Biochemist: The target is the transcriptional regulator MraZ from Alphaproteobacteria.

Target sequence: MPLFTSTYTNRVDKKGRVSVPASFRATLPEGDQTITVLRSLNGAAIEGFDAGYLQDISEKVDNFDLLTSALPKQNPAMKILRKSAPLNIDSDGRVVLPQDYMAHAGITDRAVFVGLGRTFQIWSPEEHDRAMGEEEED

Starting binder sequence: SELLANVELSPKAMETIREILFLMFFAAEGENAAEIERNAQALYRAIQGKKLTRKEVYEKGLKAGLSEKQLKTILENAIKHD

This is the structural model for those sequences.
Amino acid sequence: MPLFTSTYTNRVDKKGRVSVPASFRATLPEGDQTITVLRSLNGAAIEGFDAGYLQDISEKVDNFDLLTSALPKQNPAMKILRKSAPLNIDSDGRVVLPQDYMAHAGITDRAVFVGLGRTFQIWSPEEHDRAMGEEEED
Amino acid sequence: SELLANVELSPKAMETIREILFLMFFAAEGENAAEIERNAQALYRAIQGKKLTRKEVYEKGLKAGLSEKQLKTILENAIKHD
């Protein structure tokens, strides 16, 4: 299972291409050079994970129907995949961030990759610094 | 009950809670989907970066609009997989 750790800052070119950290690429399943992204629930960031993540966490949760009042039998991974964007990592280790994702996160010429274990986040430097400053205030 | 005790949740249990809220937000459907999305997002944001007890997560979840049944289910999963 992938394990994303540490924090990295990489340049983003005008087409939205950015290097995925080598340690993040190394933890992806063998032969799978795809990351999946969603807009973060927590603010102006992008949530990133491997293709298997949604299925793994969906299988982990007991009684999910009680959480959503859904009929028993729904696979939440399938529904979430429709809202996500698969990004292929090219031979140079880069992905192209979609423009709407960059606009959501306020990303222009640099992106901060933050490993969080099974997932990672992609921030603009400014939004990342602001989020870190709020945590330090306690 | 022990489920709602003022006992600190481990980092792993907190991660499970965030995973469940993530699933609820993105997989909600039906007539109540918008409400479930709003409530899951509110709790998700409220617990980010915090060390919380079972009781504190429950209380924050009620304020976010989740039901007692939903919160008990969330906490049961978090403790079971810890």

Structural biologist: Every structure here is predicted, and every binding outcome is computed from those structures rather than measured.

Biochemist: What happens when the binder takes F to V at position 22, E to Q at 29 and R to L at 45?

Structural biologist: It becomes a poorer predicted binder. In helix 1, F22 lies against target L38, L41, F49, L54 and I57, whereas valine only grazes L41. Loop residue 29 trades its salt bridge to target K79 for a hydrogen bond, and residue 45, in helix 2, loses its bond to the target's L41 backbone. Any of these could contribute.

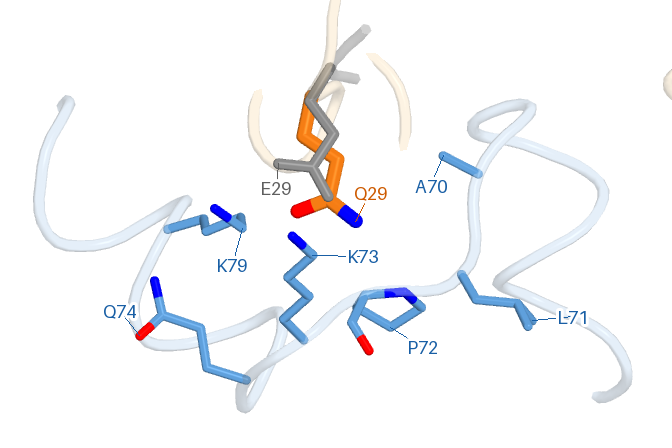
E to Q at position 29 near target K79, with the old side chain gray, the new orange and target residues blue. Only one of the repeated predictions is pictured each time, with dashes for its possible hydrogen bonds; a bond that most other predictions lack is treated as absent in the text.

Biochemist: What about F to S at position 26, Q to V at 70 and H to F at 81?

Structural biologist: This candidate is less likely to bind, by the model. Serine in helix 1 still meets target I80 but loses L38 and L41. In helix 4, the nonpolar replacements cannot keep the hydrogen bonds to the target backbone at L67 and K60.

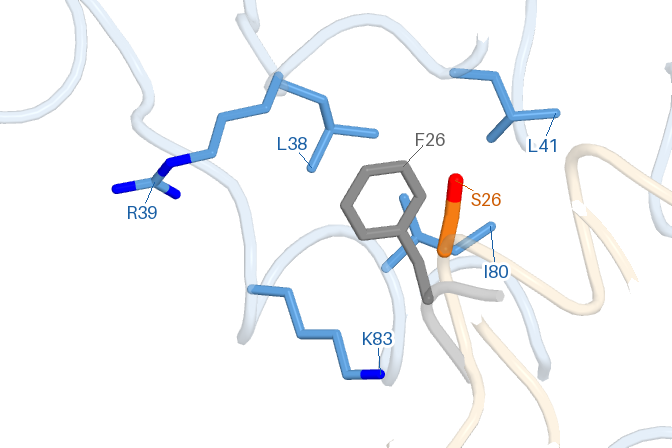
F to S at position 26, beside target L38, L41 and I80.

Biochemist: And F to D at position 22, M to R at 24 and A to I at 27?

Structural biologist: Together they are predicted to be severely damaging. No reliable placement emerges, so the new contacts are unknown. Plausibly, charges on helix 1 suit the target's hydrophobic surface around F49 and F64 badly.

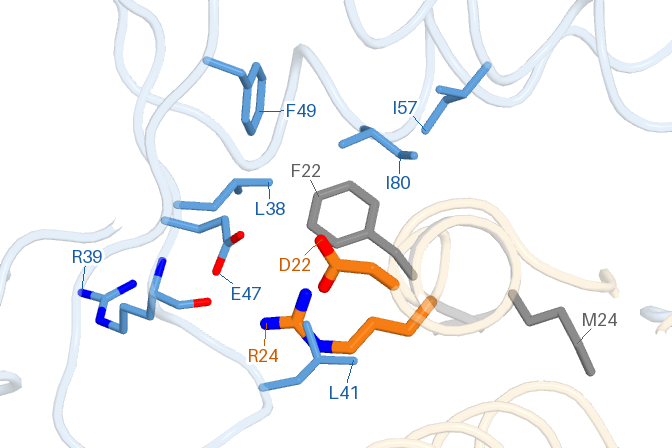
F to D at position 22 and M to R at 24, overlaid on the earlier pose near target L38, F49 and I57.

Biochemist: How does Q to K at position 48 fare?

Structural biologist: It is predicted to be tolerated, without gain. This loop residue stays against target N42 and adds a salt bridge to target E135, while binder E29 loses its own.

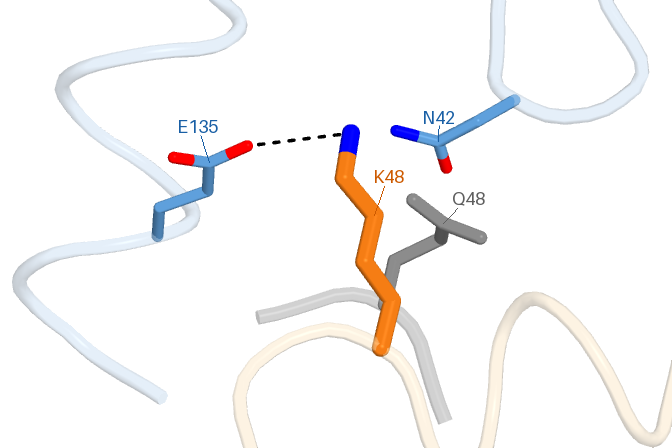
Q to K at position 48, with target N42 and E135.

Biochemist: And R to N at position 45?

Structural biologist: The candidate is about as likely to bind, by the model, so the starting design remains the incumbent. Arginine's hydrogen bond to the target's L41 backbone disappears, which suggests it is dispensable.

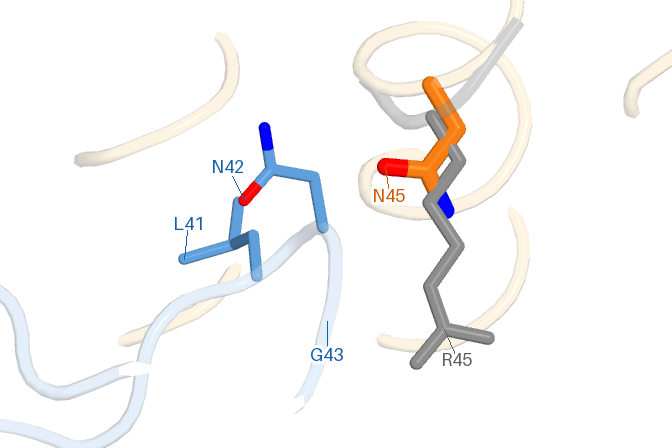
R to N at position 45, near target L41 and N42.

Biochemist: What of R to K at position 18, E to S at 19 and R to K at 45?

Structural biologist: That is a better predicted binder, and it becomes the incumbent. In helix 1, K18 bonds to the target's L116 backbone, where arginine had no steady partner. S19 gives up a salt bridge to target K60 but hydrogen-bonds to Y53, while binder K45 makes no lasting contact. Binder E15 also reaches target R118, and binder F22 gains target Y53. The helix may be better seated, though no single replacement can take the credit.

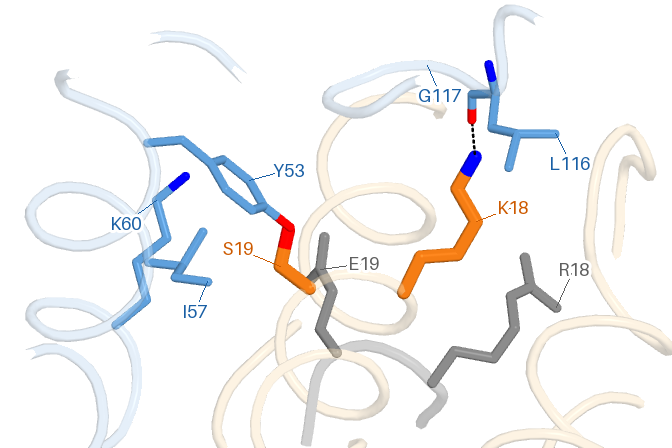
E to S at position 19 and R to K at 18, with target Y53, K60 and L116.

Biochemist: Next, A to Q at position 28, Q to H at 41 and N to R at 77?

Structural biologist: The set is predicted to be damaging. Loop residue Q28 meets target T68, H41 in helix 2 bonds to target N42, and R77 in helix 4 swaps a backbone bond for a salt bridge with target D62. Packing lost elsewhere, on target F64, L66 and L67, may outweigh those gains.

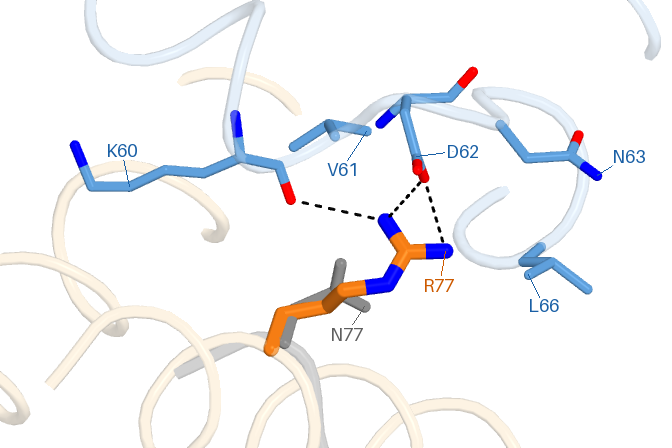
N to R at position 77, beside target D62.

Biochemist: What follows from I to V at position 20, F to L at 22 and L to G at 23?

Structural biologist: A far poorer predicted binder. Valine keeps target V61, but of the ring's target partners E47, F49, Y53 and T119, leucine retains only Y53. Glycine scarcely reaches target I57 and F64, and may also loosen helix 1.

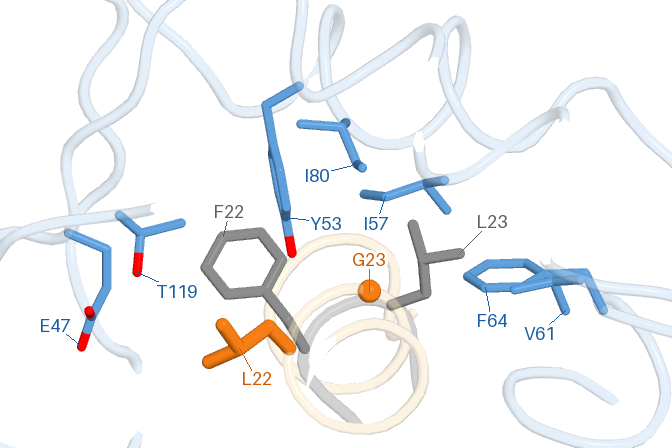
F to L at position 22 and L to G at 23, near target Y53, I57 and F64.

Biochemist: And T to H at position 16, F to L at 22 and E to D at 29?

Structural biologist: By the model, this candidate is much less likely to bind. Residue 16 in helix 1 leaves target K60, and leucine again misses target F49. Aspartate preserves the salt bridge to target K79, so the helix replacements seem likelier causes.

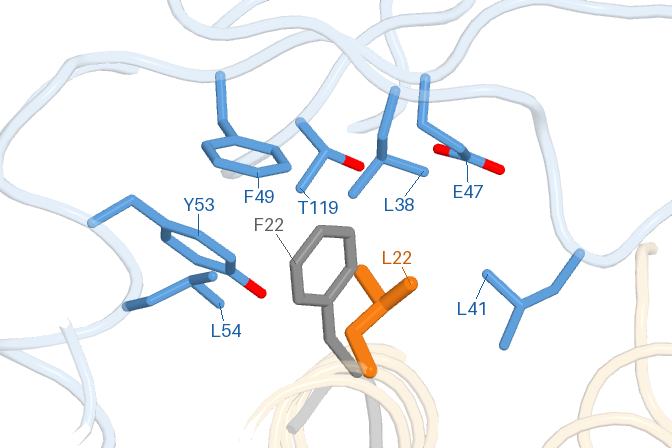
F to L at position 22, among target L41, F49 and Y53.

Biochemist: What does E to H at position 29 do alone?

Structural biologist: It is predicted to be damaging. Histidine rests on target L71, and the salt bridge to K79 is gone, suggesting that the charge pair helps in this setting.

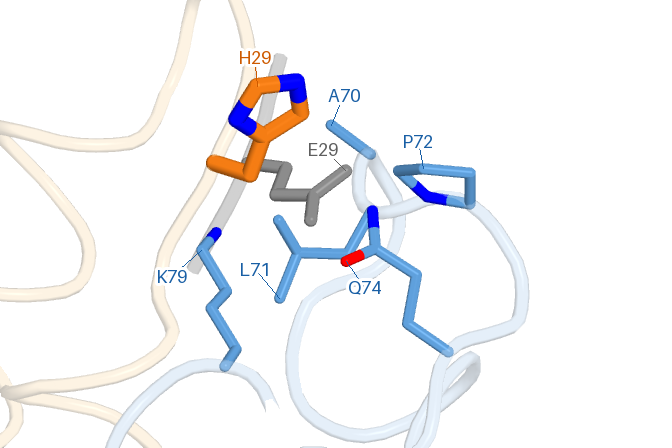
E to H at position 29, with target L71 and K79.

Biochemist: How about S to P at position 19, I to V at 20 and Q to S at 70?

Structural biologist: The result is a much poorer predicted binder. Proline removes the hydrogen bond to target Y53 and probably distorts helix 1, whose bonds to target L116 and R118 also vanish. Valine holds target V61, but serine loses the bond to the L67 backbone.

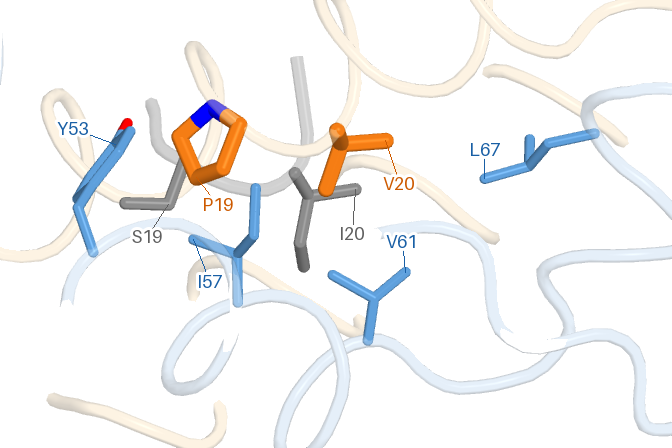
S to P at position 19 and I to V at 20, near target Y53, I57 and V61.

Biochemist: And F to V at position 22, L to I at 23 and K to P at 80?

Structural biologist: That combination is predicted to be very damaging. Its placement is too uncertain to read contacts. Beta-branched residues may fit helix 1 poorly, and proline in helix 4 cannot replace lysine's salt bridge to target D62.

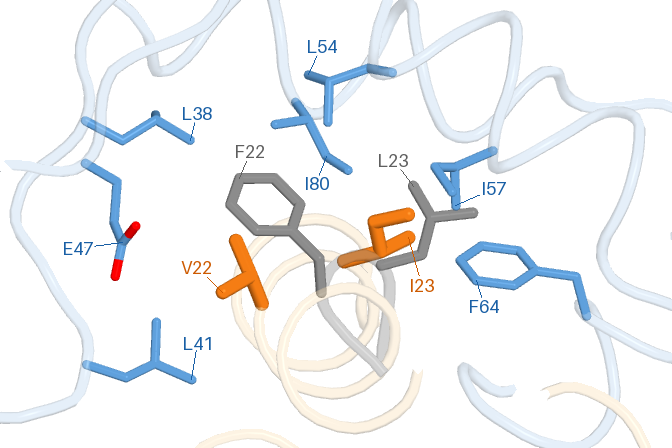
L to I at position 23 and F to V at 22, with target L38, I57 and F64.

Biochemist: What about just N to Q at position 77?

Structural biologist: Binding is less likely, by the model. Both amides bond to the target's D62 backbone, so the local contact doesn't explain it, although helix 1 loses some packing on target E47 and R118.

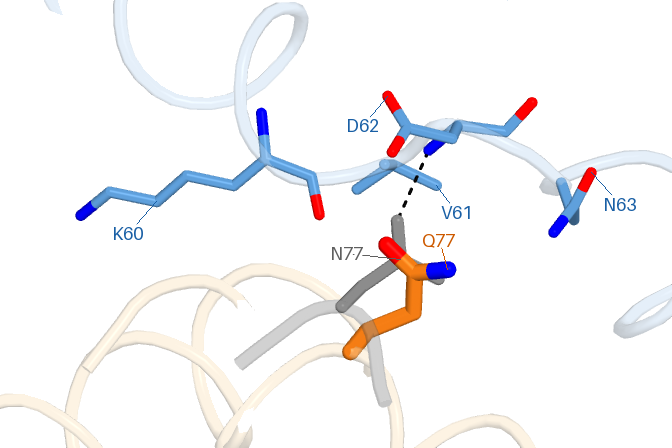
N to Q at position 77, beside target D62.

Biochemist: Then F to Y at position 26, E to H at 29 and N to Q at 77?

Structural biologist: This trio is predicted to be advantageous and gives the new incumbent. Tyrosine keeps the ring's packing on target L38, S40 and I80, adds L41, and hydrogen-bonds to E47, though a backbone bond to K83 goes. Binder H29 lies against target P72, and binder Q77 only brushes the target around D62. Those two replacements each hurt alone, which points to tyrosine, but it is not tested by itself.

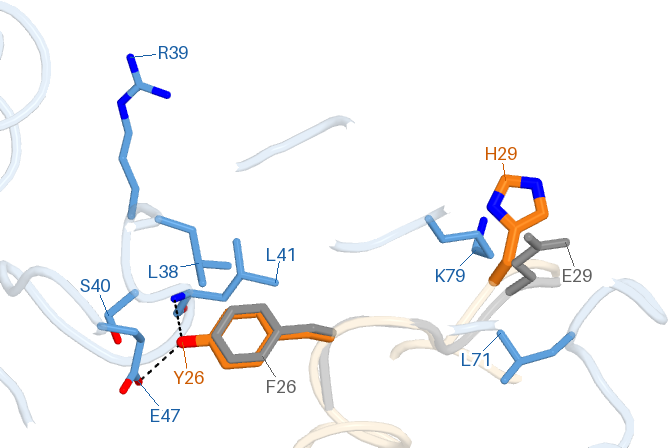
F to Y at position 26 and E to H at 29, with target L38, E47 and K79.

Biochemist: What comes of Q to E at position 41?

Structural biologist: A better predicted binder, which takes over as incumbent. Glutamate keeps glutamine's contact with target N42 and adds a hydrogen bond, plausibly because a carboxylate is a stronger acceptor.

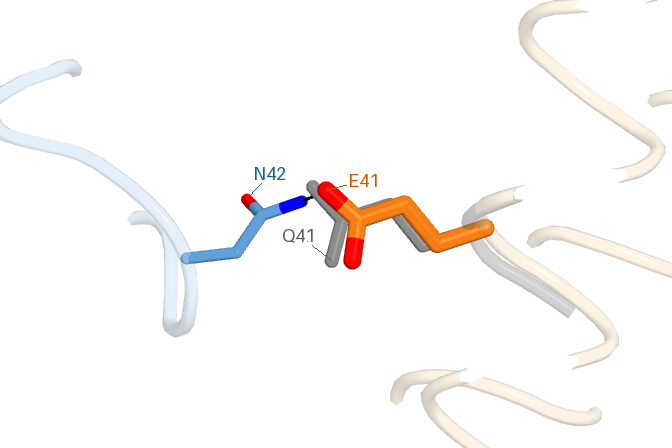
Q to E at position 41, next to target N42.

Biochemist: And Y to H at position 26, H to E at 29 and Q to N at 77?

Structural biologist: That candidate is far less likely to bind, by the model. H26 loses target S40, L41 and the bond to E47. Binder E29 regains its salt bridge to target K79, and residue 77 stays marginal. Since those two return to residues favored earlier, losing tyrosine is the probable cause.

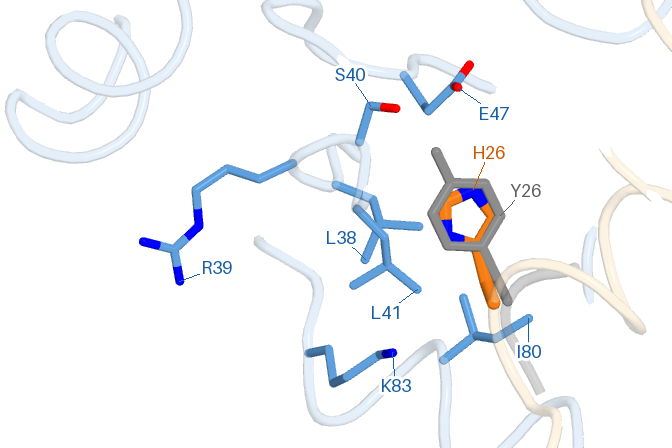
Y to H at position 26, among target L38, E47 and I80.

Biochemist: Which design is best overall?

Structural biologist: The one with K18, S19, Y26, H29, E41, K45 and Q77, a far better predicted binder than the start.

Its sequence: SELLANVELSPKAMETIKSILFLMFYAAHGENAAEIERNAEALYKAIQGKKLTRKEVYEKGLKAGLSEKQLKTILEQAIKHD

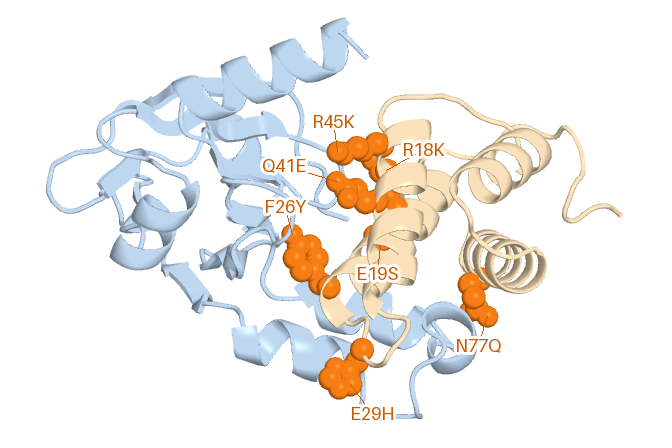
The final complex, with the target pale blue, the binder pale orange and side chains changed from the start as orange spheres.

Biochemist: So what does this target want from a binder?

Structural biologist: The predictions favor an intact helix 1 with a large hydrophobic face: phenylalanine at 22 against target F49 and Y53, leucine at 23 against target I57 and F64, and tyrosine at 26, covering target L38 and I80 while bonding to E47.

Around that core they favor polar partners, most clearly glutamate at 41 for target N42 and, with shared credit, lysine at 18 for the target's L116 backbone and serine at 19 for target Y53. Helix 4 keeps Q70, K80 and H81, facing target L67, D62 and K60 respectively. Binder positions 45 and 48 appear more forgiving.

The predictions disfavor combinations that shrink or charge the core or put glycine or proline into helices, and a new salt bridge is no guarantee of improvement.